# Antibody mutations against a CheW-like domain

A methionine sits on a strand of the target, a CheW-like domain-containing protein, within a site that also includes leucines, alanines, a few charged residues and a proline-rich loop. The binder is an antibody Fv with a heavy chain (HC) and a light chain (LC). All structures and effects described here come from computation, and none from experiment.

Target sequence: MASETGQPYLKYALFCKETEEEPGGQLVLKDLVDLVRLPPPATESDPGQPVLAEVDLNLVFCIGGASPGPHYLLVAIKAPGIPLEPPPPQQIDWEEGILFQRWIKVFRIPVQREGNHVAAILLDGMPLGEASFLVQFHEDAAPQV

Starting design: VH: QVQLQESGPGLVKPSETLSLTCTVSGFPVGKNHWHWVRQAPGKGLEWLGVIRHTGRTVYNTPFTSRLTISVDTSKNQFSLKLSSVTAADTAVYYCARFDHTYLDHWGQGTLVTVSS VL: EIVLTQSPDFQSVTPKEKVTITCRASQSAMNFLHWYQQKPDQSPKLLIKHDDFLASGIPSRFSGSGSGTDFTLTINSLEAEDAATYYCQQTYRLRFTFGQGTKLEIK

This is the structural model for those sequences.
């Protein structure tokens, strides 16, 4: 019959501007990001045009339910209007008895167009889930850094 | 460097089990994901299933009751068995390696005919 | 499961013309959509990976684009050797799927 169902799962995935680790290993996420507003470009953009801005964000995510042994972690970014090739996967090792593992990945995400900018989190070539933020252009917006 | 080669009988009788082996050279079979794809004459490509480096399998929905994919690490091979075949299972069968993003190496394919 | 629907199913084209083939996904395939070329009696050959990255050795007349659900393959100046069947494939979600194929013939 079909293969097993008890697959790894994504407990959460969030974009934020800063993280802090408290004594005892607790993680604090600061300035969650769902929406980025930027000033409109001076001229209409075409595919392949220069990046208008780069947004520096932390992606914080937690995976549970992986079997012990080696696994291959990948975060793939899709940004409207920008061709991005997924990076090679990172080999990670899952020790027996570990319930959850958490990662903080720092990204400089390019922006060319309005729309959803998506990070897909894959383990062993299978998407566990996604995090995203929406970019909108507003006349009075301050540039994001 | 990585090469895949399908082997097995080219003719199988209806109701019997189609059995194919993919021999992998240049890469350990236990380290990646391995897929089977087929193509009936005059038809499109059809994904059959995968065996992952963990030994877990996923099969395409129409085949869940008939398909078995397995690995033999001692021979560096993976295999396909499709039970209860009919003429509709006549196809060229391809094995392929998944590099964690796309199928980067394919075998040359082997035609299997299901005929009385 | 992500269903891929190609358009057109068949097209008879004149050499030197621009040809566009579309592939629509029933849900997002991110940038995990690939294009294959298959000539009669041959294995599929990868043309484009990850929406718009040419595979090694593929002529620059081939190009691709994608928006997560809507993808195109373009041949900017068709040559006789481009007569073949073209398939899109997604590798974002199991079960992996192929489009039904687009057959190009030369007039």
């Amino acid at each position: 019959m079909a293969s097993e169902t008890g697959q790894p799962y994504l407990k959460y995935a969030l974009f934020c501007k800063e993280t802090e680790e408290e004594p005892g290993g607790q993680l604090v996420l600061k300035d969650l990001v769902d929406l980025v507003r930027l000033p409109p470009p001076a001229t209409e953009s075409d595919p392949g045009q220069p990046v208008l801005a780069e947004v520096d964000l932390n992606l914080v995510f937690c995976i549970g339910g992986a079997s012990p042994g080696p696994h291959y972690l990948l975060v793939a970014i899709k940004a409207p209007g920008i061709p991005l090739e997924p990076p090679p996967p990172q080999q990670i090792d899952w020790e027996e008895g570990i319930l959850f593992q958490r990662w903080i990945k720092v990204f400089r995400i390019p922006v060319q167009r309005e729309g959803n900018h998506v990070a897909a989190i894959l383990l062993d070539g299978m998407p566990l889930g996604e995090a995203s933020f929406l970019v909108q252009f507003h006349e009075d917006a301050a540039p994001q850094v | 460097q990585v090469q895949l080669q399908e082997s097995g009988p080219g003719l199988v009788k209806p109701s019997e089990t189609l059995s194919l082996t993919c021999t992998v050279s240049g890469f350990p079979v236990g380290k990646n994901h391995w897929h089977w794809v087929r193509q009936a004459p005059g038809k499109g490509l059809e994904w059959l299933g995968v065996i992952r480096h963990t030994g877990r399998t996923v099969y395409n929905t129409p085949f869940t009751s008939r398909l078995t994919i397995s690995v033999d690490t001692s021979k560096n091979q993976f295999s396909l068995k499709l039970s209860s075949v009919t003429a509709a299972d006549t196809a060229v069968y391809y094995c392929a390696r998944f590099d964690h993003t796309y199928l980067d190496h394919w075998g040359q394919g082997t035609l299997v005919t299901v005929s009385s | 499961e992500i269903v891929l629907t190609q358009s057109p199913d068949f097209q008879s084209v004149t050499p030197k013309e621009k040809v566009t083939i579309t592939c629509r996904a029933s849900q997002s395939a991110m940038n995990f959509l690939h294009w294959y070329q298959q000539k009669p009696d041959q294995s599929p050959k990868l043309l484009i990976k990850h929406d718009d990255f040419l595979a090694s050795g593929i002529p620059s007349r081939f190009s691709g684009s994608g928006s997560g659900t809507d993808f195109t393959l373009t041949i900017n100046s068709l040559e006789a050797e481009d007569a073949a069947t073209y398939y899109c494939q997604q590798t974002y979600r199991l079960r992996f799927t192929f489009g039904q194929g687009t057959k190009l013939e030369i007039k």

Numbering is sequential along each chain shown. Binder residues carry HC or LC, and all others belong to the target. Each round is compared with the parent, the best design so far.

## Round 1: LC D52S

LC D52, in CDR-L2, only grazes target P83. What follows from D to S at position 52?

Result: Predicted affinity increases, and the variant becomes the parent. Serine grazes P83 too, and a few contacts elsewhere lapse, so the contacts do not explain the gain. One possibility is that removing a negative charge suits a target loop that carries E85.

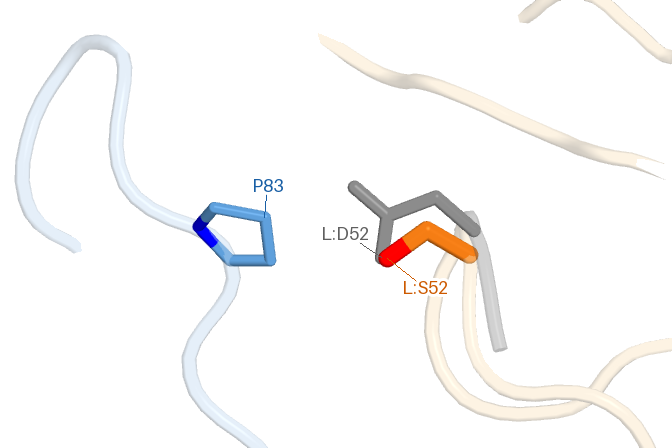
LC D52S beside target P83, with the old side chain gray, the new one orange and the target blue. Only one of the repeated predictions is pictured each time, with dashes for its possible hydrogen bonds; a bond that most other predictions lack is treated as absent in the text.

## Round 2: LC N31I and R93S

LC N31, in CDR-L1, hydrogen-bonds to the backbone of target I77 and L84, while LC R93, in CDR-L3, brushes P127 and E130. How does the design fare with N to I at position 31 and R to S at position 93?

Result: It comes out ahead in the prediction, and both mutations are kept. LC I31 trades the hydrogen bonds for packing against A76, K78 and P86, and LC S93 just reaches M126. The added packing or the removal of a long, charged arginine might help, but this round cannot separate them.

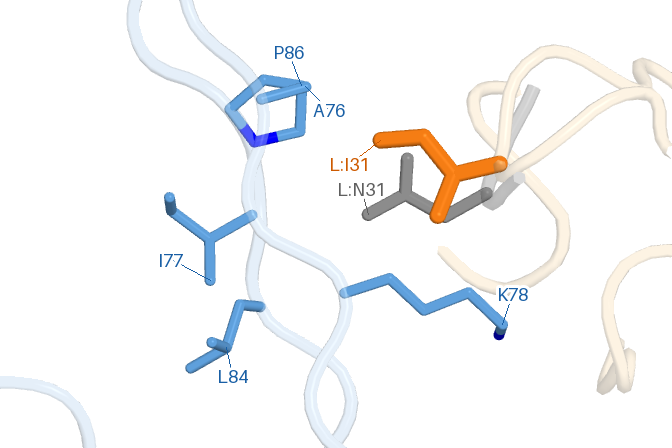
LC N31I with target A76, I77, K78, L84 and P86.

## Round 3: HC D99N and H100F

In CDR-H3, HC D99 lightly touches target P89, and HC H100 rests against Y72 and P89. What comes of D to N at position 99 together with H to F at position 100?

Result: The pair is predicted to improve binding and joins the parent. HC N99 remains marginal, while HC F100 keeps the histidine's partners and adds D124. A larger, less polar ring may fit here better, although losing the neighboring negative charge could also contribute.

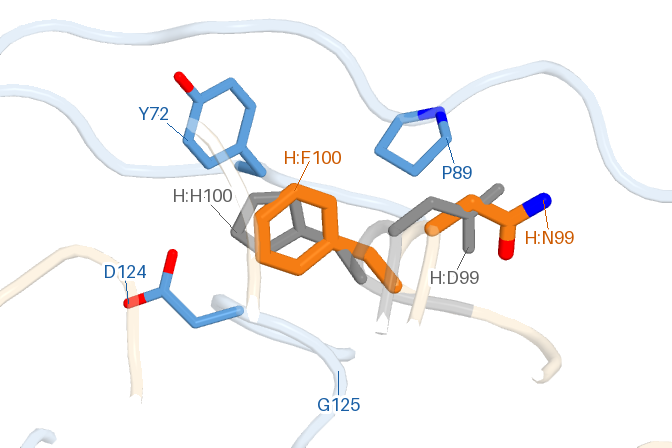
HC H100F and D99N with target Y72, P89, D124 and G125.

## Round 4: HC F100H and LC R95P

HC F100 lies against target Y72, P89 and D124, whereas LC R95, in CDR-L3, has no lasting contact. What happens with F to H at HC position 100 and R to P at LC position 95?

Result: The variant underperforms in silico, so the parent stands. Histidine keeps Y72 and P89 but gives up D124, and HC R56 gains a hydrogen bond to the backbone of target G6. This fits a preference for phenylalanine over histidine, though proline might also strain CDR-L3.

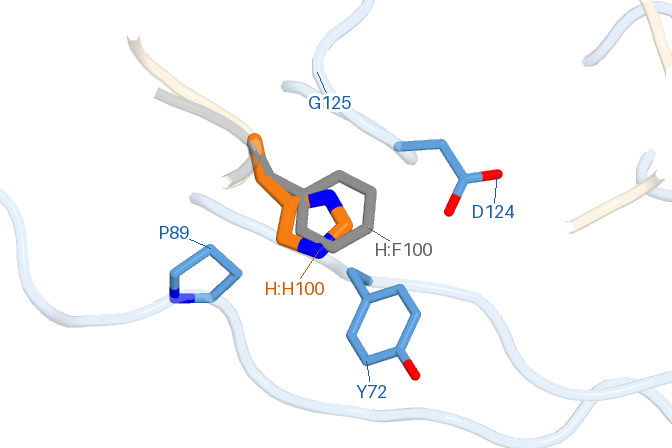
HC F100H with target Y72, P89, D124 and G125.

## Round 5: HC H33A and R56S

HC H33, in CDR-H1, sits against target D124, and HC R56, in CDR-H2, skims T5, G6 and Q7. What is the effect of H to A at position 33 and R to S at position 56?

Result: Predicted affinity is about the same, and neither mutation is kept. Both smaller residues lack steady target contact, and HC F100 exchanges P89 for G125. The original contacts probably contribute little.

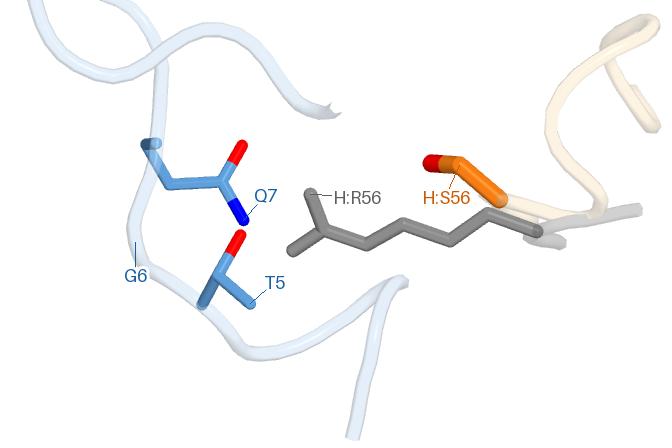
HC R56S with target T5, G6 and Q7.

## Round 6: HC H33S

The parent still has HC H33 against target D124. What does H to S at position 33 do alone?

Result: The prediction is roughly level, and the parent is retained. Serine lets go of D124, as alanine does, which suggests that this contact is dispensable.

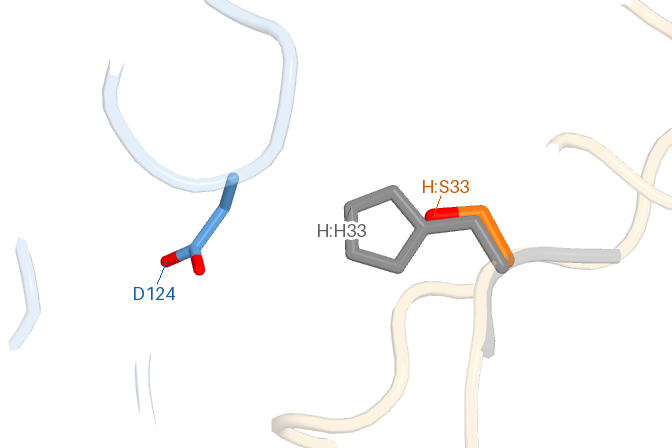
HC H33S beside target D124.

## Round 7: HC F100D and LC F53I

HC F100 meets target Y72, P89 and D124, and LC F53, in CDR-L2, lies along P83, L84 and E85. How do F to D at HC position 100 and F to I at LC position 53 compare with the parent?

Result: The variant comes out far behind in the prediction and is dropped. HC D100 retains only P89, and LC I53 loses L84. A carboxylate near the acidic D124 is plausibly unfavorable, but reduced packing at either position may share the blame.

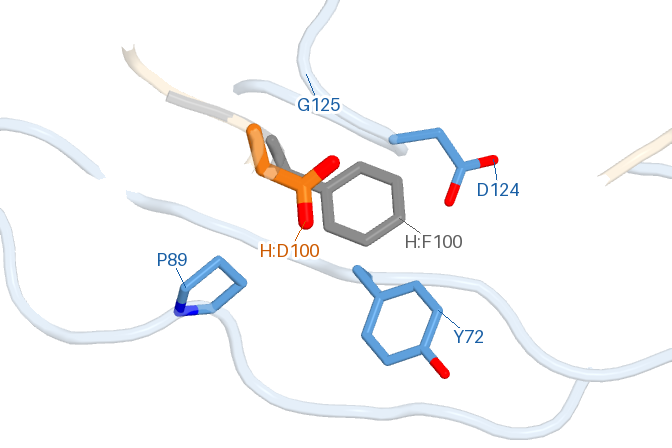
HC F100D with target Y72, P89, D124 and G125.

## Round 8: LC I31N

In the parent, LC I31 contacts target K78 and P86. What happens with I to N at position 31, which restores the starting residue?

Result: Predicted binding hardly changes, and isoleucine stays. Asparagine regains its hydrogen bonds to the I77 and L84 backbone and touches P86. Polar and nonpolar contacts seem interchangeable here, which hints that LC R93S matters more in round 2.

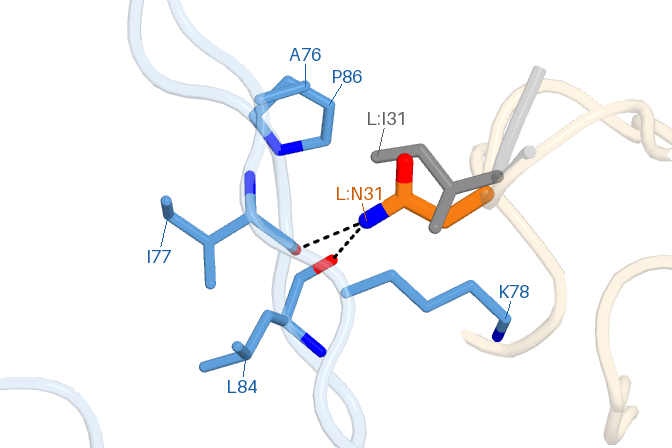
LC I31N with target A76, I77, K78, L84 and P86.

## Round 9: HC H33Y and LC F32G

HC H33 touches target D124, while LC F32, in CDR-L1, covers L74, A76 and L122. What follows from H to Y at HC position 33 and F to G at LC position 32?

Result: This is expected to be a much weaker binder, and it is set aside. LC G32 has no stable contact, HC Y33 only brushes D124, and the antibody shifts on the target, with HC H53 losing Y72 and D124. Since HC position 33 tolerates other changes, uncovering the hydrophobic strand surface is the likelier cause, though the bulky tyrosine is not tested alone.

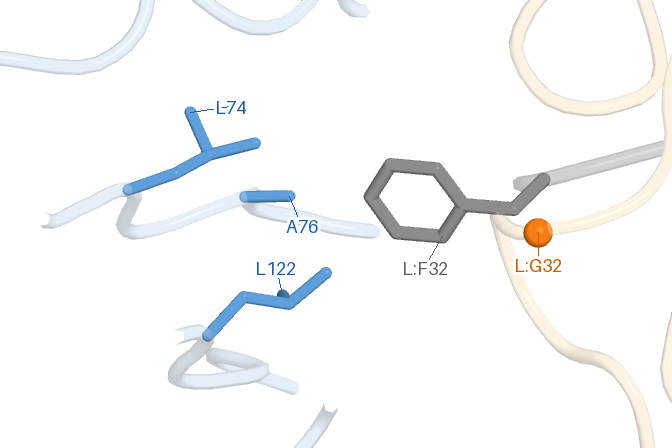
LC F32G with target L74, A76 and L122.

## Round 10: LC F53A and Y92G

LC F53 lines target P83, L84 and E85. LC Y92, in CDR-L3, lies over A120, L122 and P127 and hydrogen-bonds to E130. What comes of F to A at position 53 and Y to G at position 92?

Result: Predicted affinity decreases sharply, and the parent stands. LC A53 scarcely reaches L84 and E85, LC G92 only grazes P127, and the CDR-L1 contacts rearrange. Small residues probably cannot replace the broad surfaces of the rings, though the share of each is unknown.

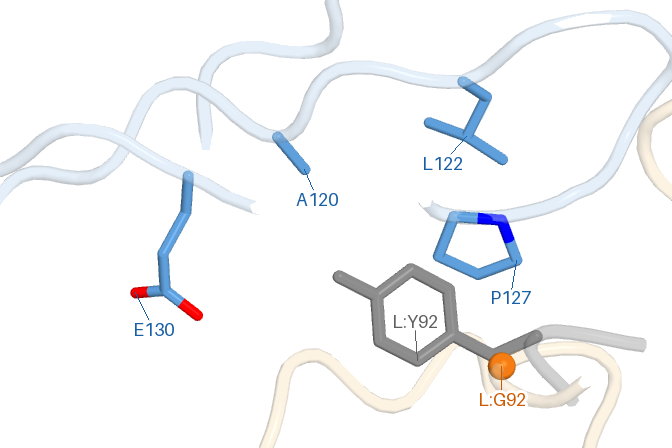
LC Y92G with target A120, L122, P127 and E130.

## Round 11: HC H33S and R52L

HC H33 rests on target D124, and HC R52, in CDR-H2, makes glancing contact with M126. How does the design fare with H to S at position 33 and R to L at position 52?

Result: It outperforms the parent in silico, and both mutations carry forward. HC S33 leaves D124, while HC L52 settles against M126, joined by LC F96. Because the serine alone is neutral in round 6, leucine most likely supplies the gain by giving the methionine a nonpolar partner.

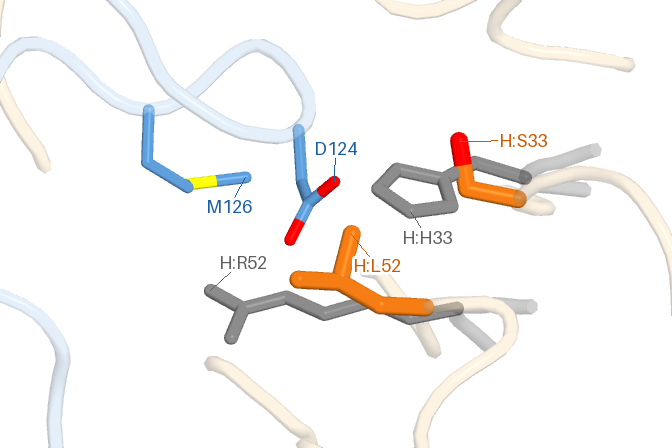
HC R52L and H33S with target D124 and M126.

## Round 12: HC S33N and LC F96H

HC S33 has no regular target partner, and LC F96, in CDR-L3, touches M126. What is the effect of S to N at HC position 33 and F to H at LC position 96?

Result: The variant is about even in the prediction and is not adopted. HC N33 hydrogen-bonds to the D124 backbone, while LC H96 loses M126. The changes may offset each other, or both may be minor.

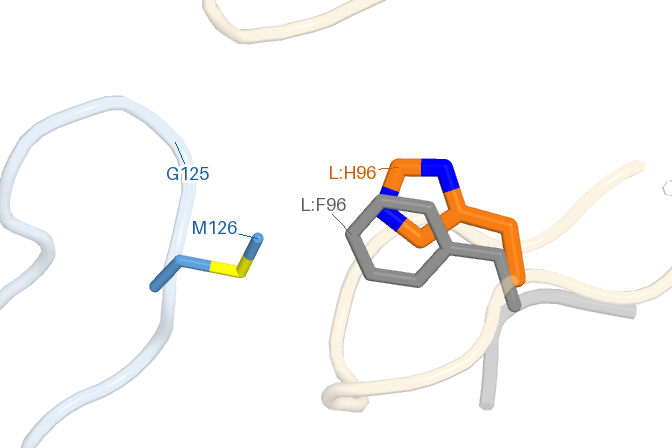
LC F96H with target G125 and M126.

## Round 13: HC F100P and LC H50M

HC F100 now contacts target Y72 and D124, and LC H50, in CDR-L2, leans on P86. What happens with F to P at HC position 100 and H to M at LC position 50?

Result: Computed affinity holds about steady, leaving the parent in place. HC P100 touches P89 instead, and LC M50 keeps P86. An aromatic ring is apparently not essential at HC position 100. Another nonpolar residue may suffice, unless the methionine masks a loss.

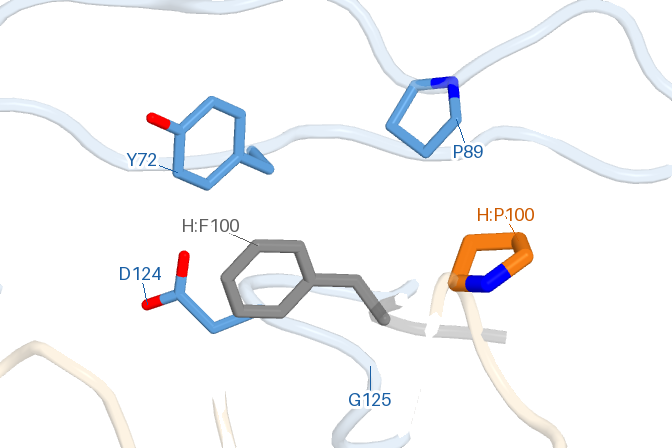
HC F100P with target Y72, P89, D124 and G125.

## Round 14: LC F53K and Y92K

LC F53 spans target P83, L84 and E85, while LC Y92 contacts A120 and P127 and hydrogen-bonds to E130. What follows from F to K at position 53 and Y to K at position 92?

Result: The pair is predicted to impair binding severely and is discarded. LC K53 hydrogen-bonds to the P83 backbone and touches E85, and LC K92 forms a salt bridge with E130. Their packing against L84, A120 and P127 is gone, and the polar contacts seem unable to compensate.

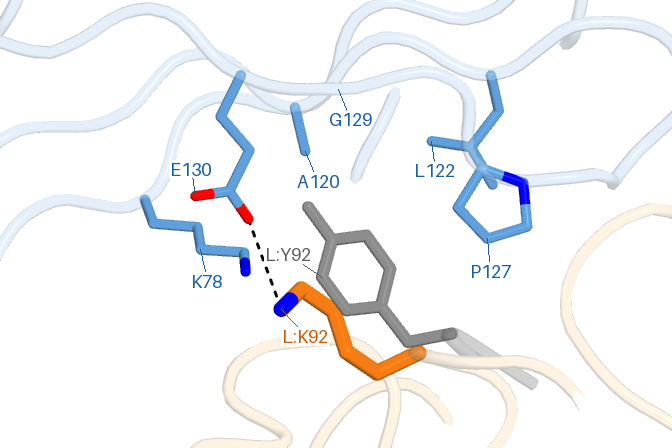
LC Y92K with target K78, A120, L122, P127, G129 and E130.

## Which design ranks highest?

The round 11 design is the best overall and is expected to be a far stronger binder than the start. It carries HC H33S, R52L, D99N and H100F, with LC N31I, D52S and R93S.

Final design: VH: QVQLQESGPGLVKPSETLSLTCTVSGFPVGKNSWHWVRQAPGKGLEWLGVILHTGRTVYNTPFTSRLTISVDTSKNQFSLKLSSVTAADTAVYYCARFNFTYLDHWGQGTLVTVSS VL: EIVLTQSPDFQSVTPKEKVTITCRASQSAMIFLHWYQQKPDQSPKLLIKHDSFLASGIPSRFSGSGSGTDFTLTINSLEAEDAATYYCQQTYSLRFTFGQGTKLEIK

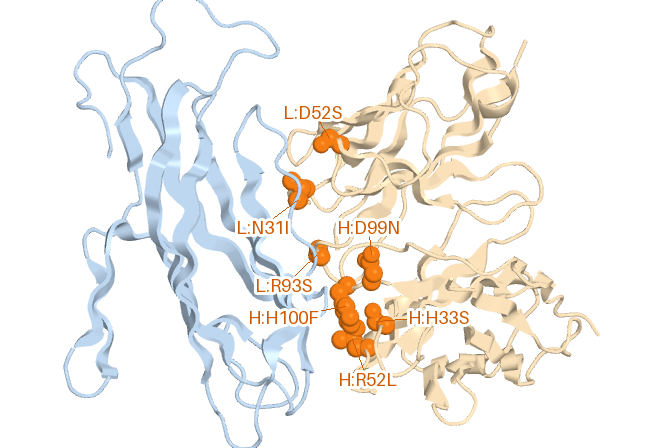
The final complex, with the target pale blue, the binder pale orange and side chains that differ from the start as orange spheres.

## What does this target want from a binder?

The predictions favor broad nonpolar coverage. Aromatic residues appear to carry the interface: LC F32 over target L74, A76 and L122, LC Y92 against A120, P127 and E130, and LC F53 along P83 to E85, although the evidence for each comes from paired mutations. The predictions also favor leucine at HC position 52, facing M126, and a nonpolar residue such as phenylalanine at HC position 100. Serine is preferred to aspartate at LC position 52, while HC position 33 and LC position 31 allow some variety.

The changes to avoid, judging by the lowest-ranked variants, are shrinking the light-chain aromatics, replacing them with lysines even beside target glutamates, and placing an acid at HC position 100 near target D124.